Designing a minibinder against a PIN family toxin

The target is a putative toxin-antitoxin system toxin component of the PIN family, from Candidatus Amesbacteria.

Target sequence: MARVAIDSNVFVSALLFGGKPSACLKLVYEQEIIGITSDPVISETLDVLAKKFKFAIGQLEETRKLIEKNFIKVYPSITLNVSRDPDDNRILETALAGKCEFIITGDTDLLTLKKFKSILILTPSDFLKPLTDTA

Starting binder sequence: SEDFFDEFNKRILRQFIRNLKDQGLSEDEAKEYLIDAFIEFSKGVGDDDDDDFDEDELDKFIELIDEVYN

This is the structural model for those sequences.
């Protein structure tokens, strides 16, 4: 089973707006792929929901529980400075600690890397391409 | 049908719209804010082209906004 790390903005988009980000999370919930996360990635996700989308504490707690129930939480021991954006470094650290094959993100700076070590960096759309239903 | 994830998304989005209304945004302002937020957080789905932007999703957003404001 593929091991994937999911960027905070993909979490936000999936939870609020559905679409292909939601389809990626559904694969994790259905145990078709292994979702990997960390406290920094969860915290960034909740911070966006609180500050930009005005989630109340109860909604944030519900969201945290949903993520933690369905994702394997790792505890990176290495600190990276590959990107000037600390949040980009947190997702890279998470994927490395979780031995992920993929990072799923919409961040153009990360996508420009295409690959970090042996970890492929893809959009939700690109990740799902082999899973596209042909009706 | 009984997709838990769809119902969870609707509940969350409805509450977000309620929060905008409670802050004093008009229905038209809420539409603009929601559409802008949707575009911002959907950029990674289609790089230079958001053909992955589904008109059915936009209709869903408009329907939920109307529900909260009316």
């Amino acid at each position: 089973m593929a091991r994937v790390a999911i960027d905070s903005n993909v979490f936000v988009s999936a939870l609020l707006f559905g679409g292909k980000p939601s389809a990626c999370l559904k694969l994790v919930y259905e145990q078709e792929i292994i979702g990997i996360t960390s406290d920094p990635v969860i915290s960034e996700t909740l911070d966006v929901l609180a500050k930009k989308f005005k989630f109340a504490i109860g909604q944030l707690e519900e969201t945290r529980k949903l993520i933690e129930k369905n994702f394997i939480k790792v505890y990176p021991s290495i600190t990276l400075n590959v990107s000037r954006d600390p949040d980009d470094n947190r997702i890279l650290e998470t994927a490395l600690a979780g031995k992920c094959e993929f990072i799923i993100t919409g961040d153009t700076d990360l996508l420009t890397l295409k690959k970090f070590k042996s970890i492929l960096i893809l959009t939700p759309s690109d990740f799902l391409k082999p899973l596209t239903d042909t009706a | 049908s009984e997709d838990f994830f769809d119902e969870f998304n609707k509940r969350i989005l409805r509450q977000f719209i309620r929060n905008l209304k409670d802050q004093g945004l008009s229905e038209d302002e809420a539409k603009e804010y929601l559409i802008d937020a949707f575009i911002e957080f959907s950029k990674g789905v289609g790089d230079d082209d958001d053909d992955d932007f589904d008109e059915d999703e936009l209709d869903k957003f408009i329907e939920l906004i109307d529900e909260v404001y009316n």

Every structure and outcome here is a computer prediction, and none is a laboratory measurement.

1. We begin with tryptophan in place of the binder's Phe5, glutamate in place of Asp52 and leucine in place of Phe61. The variant is predicted to be neutral, so the starting design remains the current lead. The larger ring at position 5 leaves target Ser22, keeps Leu25 and reaches Leu15, Lys26, Tyr29 and Leu66. Leucine still rests on target Phe17, and position 52 has no stable partner either way.

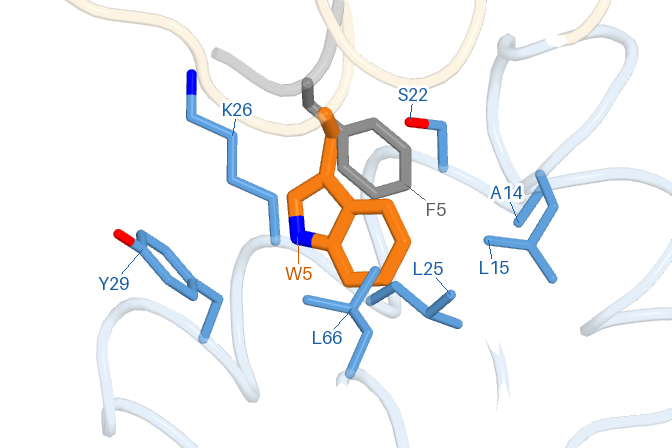
Tryptophan in place of Phe5 near target Leu25 and Tyr29, with the old side chain gray, the new one orange and target residues blue. Only one of the repeated predictions is pictured each time, with dashes for its possible hydrogen bonds; the description keeps to bonds found in a majority of the models.

2. Next comes a single swap, tyrosine in place of Phe61, and it ranks about level with the current lead. The ring still lies against target Phe17 and adds a hydrogen bond to its backbone. Perhaps that bond only repays the cost of taking a hydroxyl out of water.

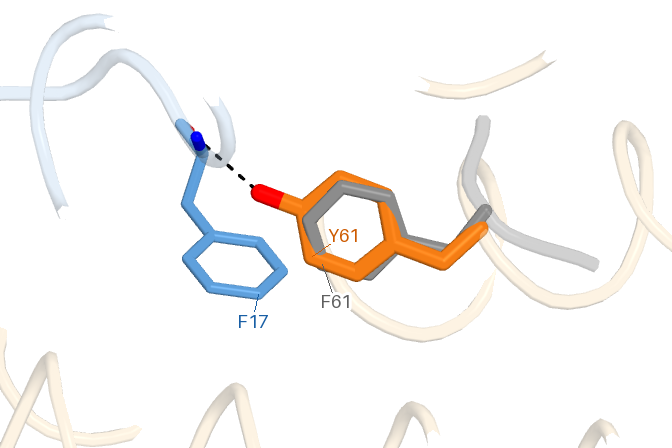
Tyrosine in place of Phe61, with target Phe17.

3. With isoleucine in place of Phe5, glutamate in place of Leu13 and isoleucine in place of Phe16, computed binding hardly moves. Ile5 trades target Ser22 and Leu25 for Lys26, Tyr29 and Leu66. Glu13 settles against target Leu16, while Ile16 keeps target Phe53 and adds Leu16 and Phe55. Position 5 seems to accept hydrophobic side chains of quite different shapes.

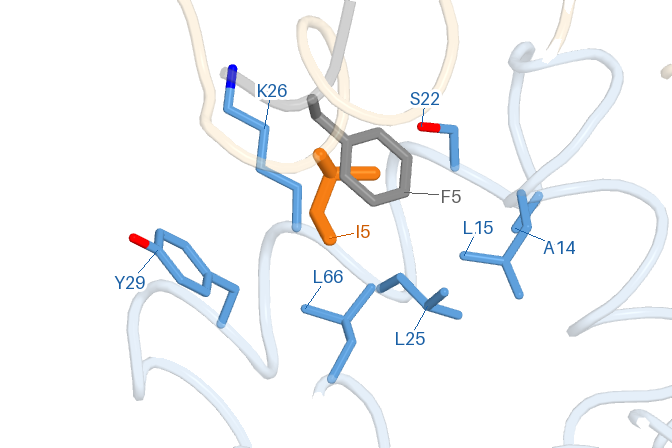
Isoleucine in place of Phe5, with target Leu25, Lys26, Tyr29 and Leu66.

4. Now we put valine in place of Asn9, tyrosine in place of Gly46 and valine in place of Glu57. This is predicted to be beneficial and becomes the current lead. In the binder's loop, where glycine had no lasting contact, Tyr46 lies against target Ser13 and Pro21 and hydrogen bonds to the backbone of Ser13 and Gly18. Val9 exchanges backbone hydrogen bonds for a nonpolar contact with target Leu15, and Val57 only grazes target Phe17. The new loop anchor is a plausible cause, though the swaps arrive together.

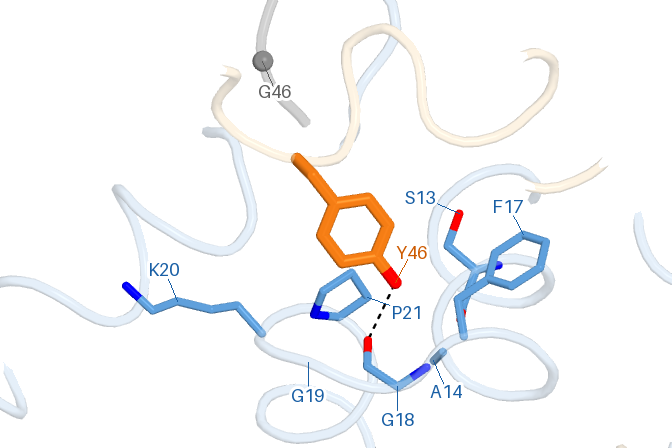
Tyrosine in place of Gly46 near target Ser13, Gly18 and Pro21, with the old binder superimposed on the new pose.

5. Isoleucine in place of Phe16, on its own, is predicted to be neutral. The branched side chain again touches target Leu16 and Phe55 as well as Phe53. Elsewhere, the salt bridge from binder Asp6 to target Lys26 disappears, so gains and losses may cancel.

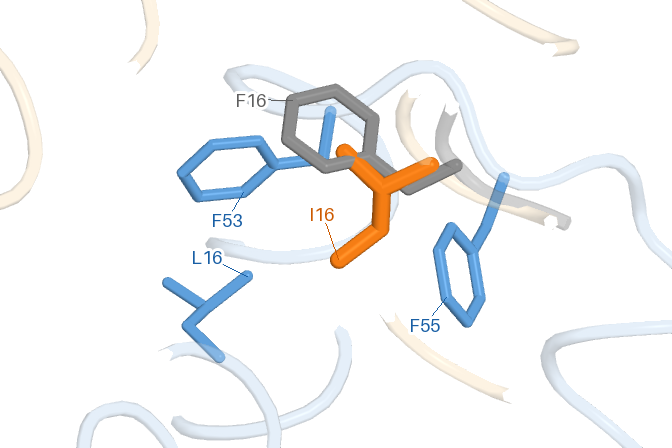
Isoleucine in place of Phe16, with target Leu16, Phe53 and Phe55.

6. This variant has lysine in place of Asp6, histidine in place of Phe8 and lysine in place of Glu40, and it ranks worse. The charge reversals remove salt bridges to target Lys26 and Lys52, respectively. Phe8 lay against target Leu15, Glu62 and Leu66, whereas the more polar histidine only brushes Leu66. Any of these losses could contribute.

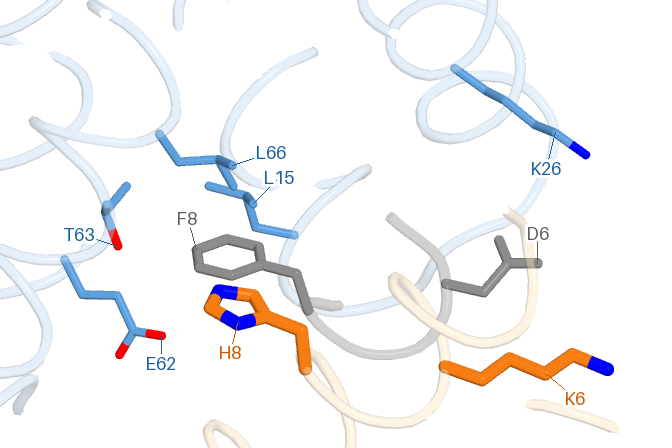
Histidine in place of Phe8 and lysine in place of Asp6, with target Leu15, Lys26, Glu62 and Leu66.

7. Take proline in place of Gln15, alanine in place of Phe38 and tyrosine in place of Phe41: computed binding goes down. Proline nearly loses hold of target Gln59 and may distort the first helix, since it cannot donate a backbone hydrogen bond. Alanine still reaches target Phe17, though with much less surface to offer. Tyr41 keeps target Val12, Val48 and Lys52 and gains a backbone hydrogen bond to Ser13, but loses Phe53.

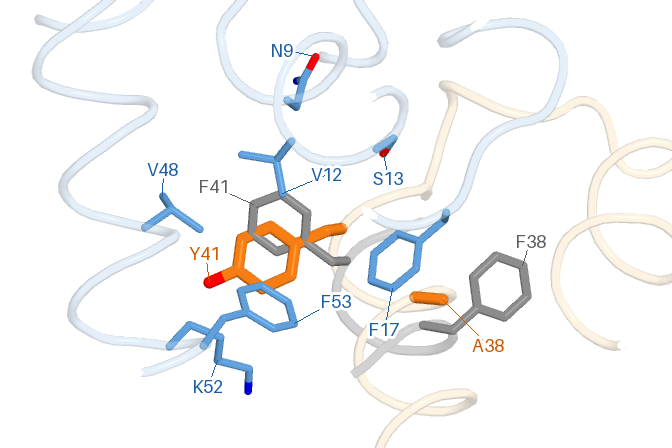
Tyrosine in place of Phe41 and alanine in place of Phe38, with target Val12, Phe17, Val48 and Phe53.

8. Histidine in place of Glu2, aspartate in place of Phe38 and methionine in place of the binder's Phe53 give a variant that is inferior by the score. Histidine removes an acid from beside target Glu30. But Asp38 sets a charge against the ring of target Phe17, which is probably costly, and Met53 gives up the old contact with target Gly18 and Gly19. Binder Tyr46 also lets go of target Ser13.

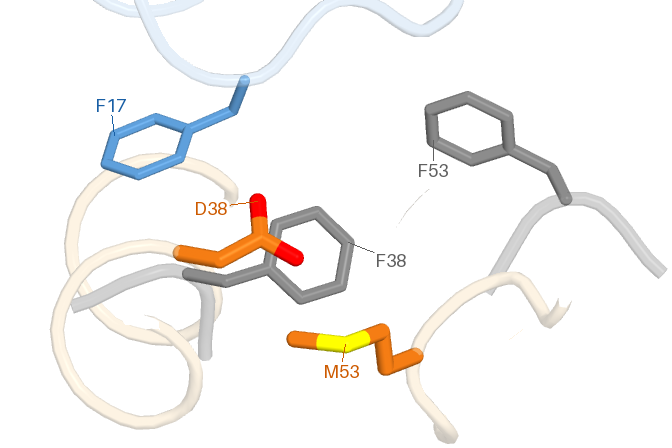
Methionine in place of Phe53 and aspartate in place of Phe38, with target Phe17 and the old binder superimposed on the new pose.

9. Aspartate in place of Glu2 leaves the ranking essentially unchanged. The shorter acid forms a salt bridge with target Lys26 but remains close to the like charge of Glu30. An ion pair at the tip of a helix may be worth little.

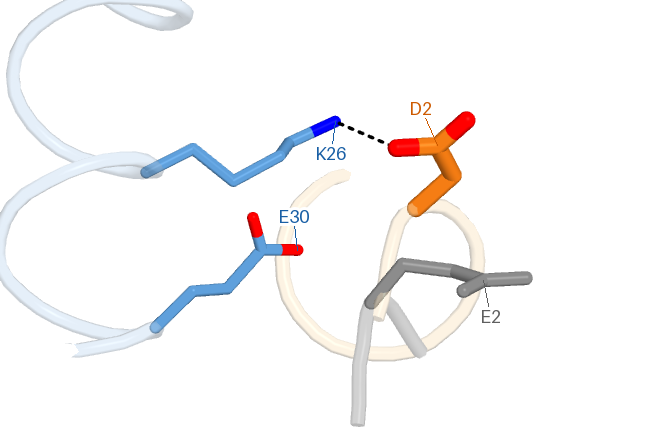
Aspartate in place of Glu2, with target Lys26 and Glu30.

10. Here we have tryptophan in place of Gln15, methionine in place of Gln23 and serine in place of Val45. The predicted effect is neutral. Tryptophan extends from target Gln59 to Phe55 and Glu62, and methionine makes firmer contact with target Lys54. Serine merely skims the surface, where valine sat against target Asn9 and Pro21. The helix may gain what the loop gives up.

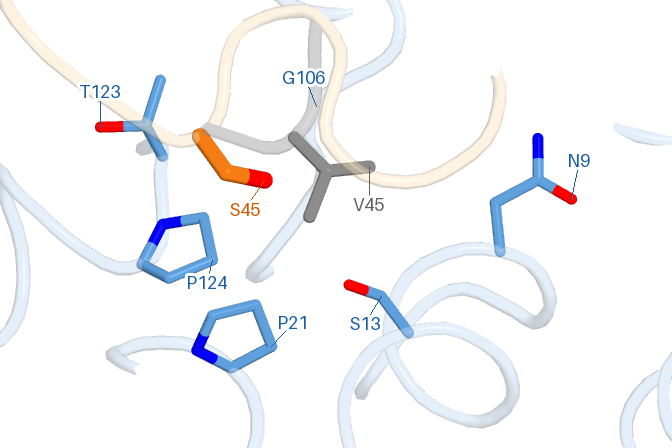
Serine in place of Val45, with target Asn9, Pro21 and Gly106.

11. With arginine in place of Glu40, lysine in place of Phe41 and leucine in place of Gly44, the variant ranks far worse. No reliable arrangement of the complex emerges, so we can reason only from the old contacts. Arginine replaces the acid that paired with target Lys52. Lysine brings a charge to where a ring nestled among target Val12, Val48 and Phe53, and leucine may crowd a loop that passes close to target Gly106.

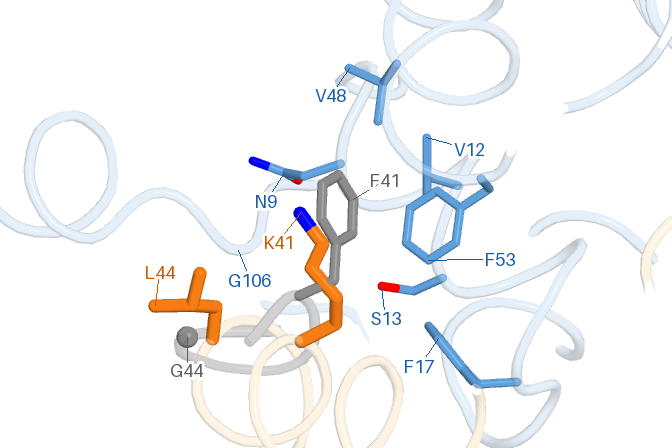
Lysine in place of Phe41 and leucine in place of Gly44, with target Val12, Val48, Phe53 and Gly106.

12. We turn to leucine in place of Phe8, asparagine in place of Val9 and lysine in place of Gln15. Computed binding goes up, and this becomes the current lead. Leucine keeps only target Leu15 among the ring's partners, while lysine lies against target Gln59 as glutamine did. The restored Asn9 hydrogen bonds to the backbone of target Leu15 and Leu16, and binder Ile12 now meets target Leu16. The first helix may be better seated, but we cannot credit any one swap.

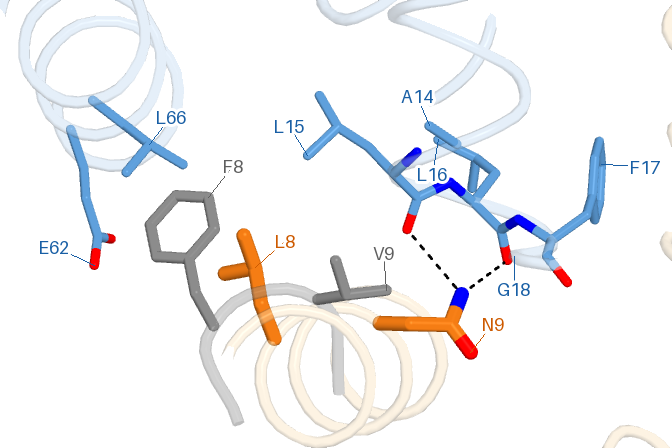
Asparagine in place of Val9 and leucine in place of Phe8, with target Leu15, Leu16 and Leu66.

13. Once more we try isoleucine in place of Phe16 alone. It is superior by the score and is carried into the current lead. As before, it adds target Leu16 and Phe55 to Phe53, and binder Asn19 and Gln23 now lean on target Lys54. Its own contacts match those of variant 5, so they do not explain the different outcome. The intervening swaps in the same helix may supply the context it needs.

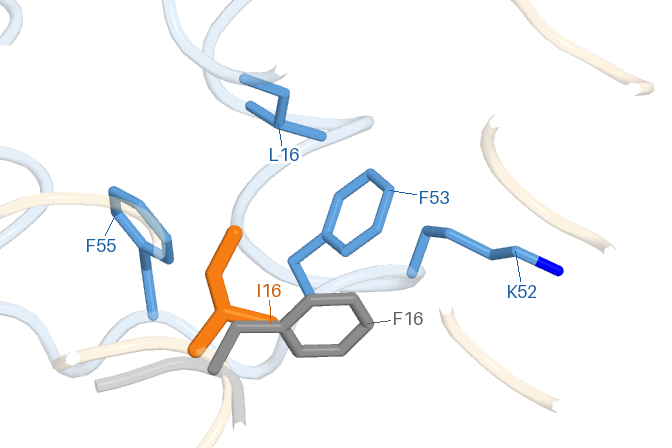
Isoleucine in place of Phe16, with target Leu16, Lys52, Phe53 and Phe55.

14. Threonine in place of Phe41 is predicted to be deleterious. The small, polar side chain touches target Val12 and Phe17 but loses Val48, Lys52 and Phe53, and the backbone hydrogen bond to Ser13 goes too. Because this swap stands alone, it is direct evidence that the position matters, probably because the ring fills a hydrophobic pocket that threonine cannot span.

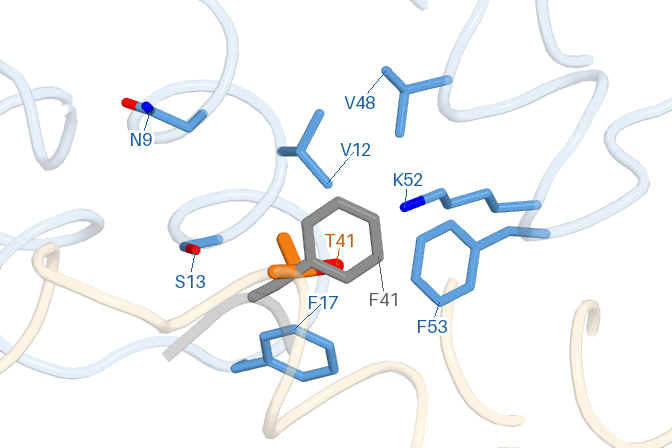
Threonine in place of Phe41, with target Val12, Phe17, Val48 and Phe53.

15. Arginine in place of Asn19, phenylalanine in place of Tyr33 and glutamine in place of Glu55 together rank better, and the current lead takes on all three. Arg19 keeps the contact and backbone hydrogen bond with target Lys54 but drops the bond to Phe53. Phe33 stays on target Phe53 while losing tyrosine's bond to the Lys52 backbone, and position 55 remains without a steady partner. Binder Phe4 newly reaches target Leu66, but the contacts do not clearly explain the gain.

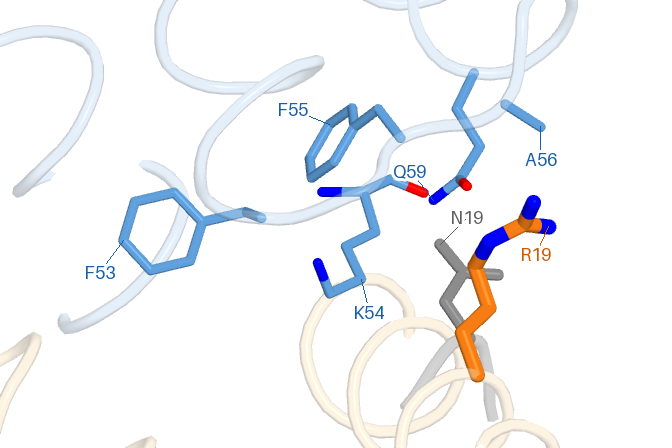
Arginine in place of Asn19, with target Phe53, Lys54 and Gln59.

16. Now consider valine in place of Asp6, glutamine in place of Arg11 and valine in place of Lys43. Computed binding goes down sharply. Positions 6 and 11 have no stable contact before or after, and position 43 only grazes target Gly106, so local contacts offer no explanation. Yet binder Ile16 and Phe33 both come off target Phe53. Valine is a poor helix former, and the loss of surface charges might also unsettle the binder's shape.

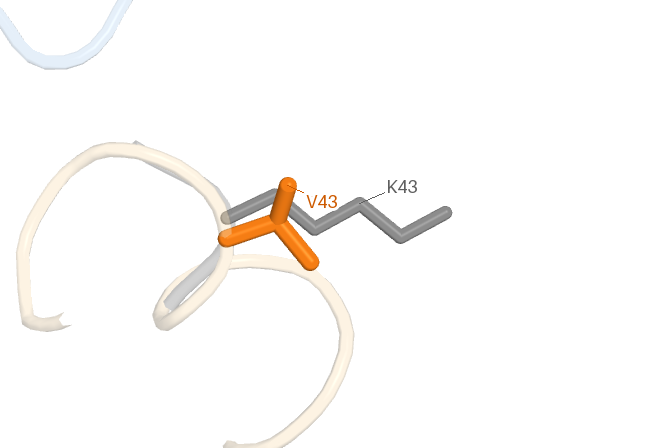
Valine in place of Lys43, with no target residue near enough to draw.

17. The combination of tyrosine in place of Phe5, threonine in place of Arg11 and lysine in place of Asp47 is predicted to be strongly deleterious. Tyr5 gains a hydrogen bond to target Glu30 but leaves Leu25, and neighboring binder Phe4 loses target Tyr29 and Leu66. Asp47 paired with target Lys20 and hydrogen bonded to Ser125; lysine instead pairs with Asp126, near the like charge of Lys129. Position 11 still has no steady partner, although Arg11 is missing from both this variant and the previous one.

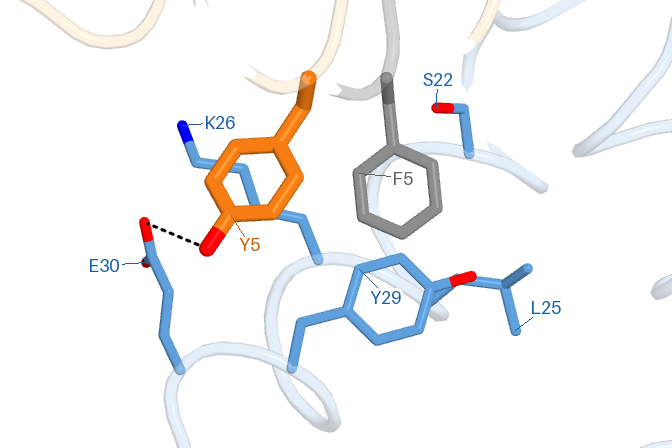
Tyrosine in place of Phe5, with target Leu25, Lys26, Tyr29 and Glu30.

18. With glutamate in place of Ala37, isoleucine in place of Phe41 and methionine in place of Val45, the variant ranks worse. Glu37 adds a salt bridge to target Lys52, and Met45 leaves target Pro21 to spread toward Val10, Gly106 and Pro124. Ile41 keeps target Val12 and Phe53 but misses Val48 and Lys52, while binder Tyr46 loses its hydrogen bond to target Ser13. The new contacts apparently cannot make up for a less completely filled pocket and a shifted loop.

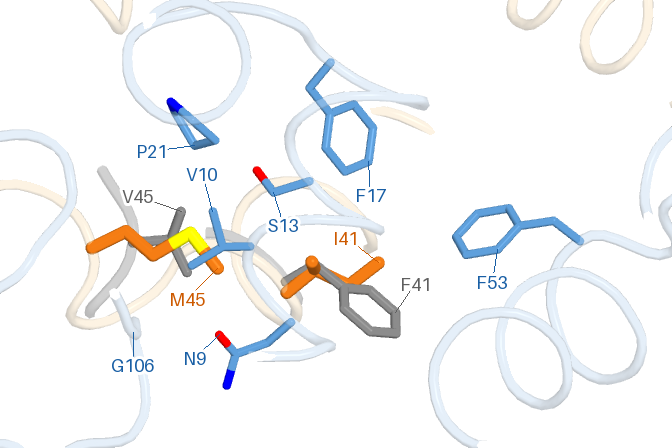
Isoleucine in place of Phe41 and methionine in place of Val45, with target Ser13, Phe17, Pro21 and Phe53.

The best design overall is variant 15, which ranks far better than the start and has a confidently predicted interface. It carries Leu8, Lys15, Ile16, Arg19, Phe33, Tyr46, Gln55 and Val57, with position 9 back at its original asparagine.

Final binder sequence: SEDFFDELNKRILRKIIRRLKDQGLSEDEAKEFLIDAFIEFSKGVYDDDDDDFDQDVLDKFIELIDEVYN

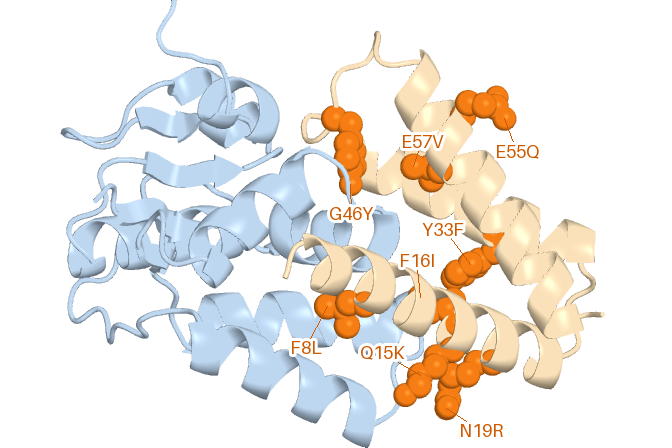
The final complex, with the target pale blue, the binder pale orange and side chains that differ from the start as orange spheres.

So what does this target want? The predictions favor a hydrophobic center, with binder Phe41 among target Val12, Val48, Lys52 and Phe53. Every variant that replaces it ranks worse, though only threonine is tested alone. Binder Ile16, Phe33 and Ala37 also cover target Phe53, with isoleucine helping only once the surrounding helix has changed. Binder Phe38 and Phe61 cover target Phe17, and position 61 tolerates leucine or tyrosine.

Along the first helix, the predictions favor nonpolar side chains at binder positions 4, 5, 8 and 12, facing target Leu15, Leu25, Tyr29, Phe55 and Leu66. In the binder's loop they favor Tyr46, which both lies against the target and bonds to its backbone at Ser13 and Gly18. The best design also keeps acids at positions 40 and 47, opposite target Lys52 and Lys20.

They argue against shrinking or charging Phe38 and Phe41, reversing those acids, or putting proline in the first helix, although most of that evidence comes from grouped swaps. They also suggest caution with charged residues such as binder Arg11 that appear idle, and with counting on an extra hydrogen bond or salt bridge to raise predicted affinity.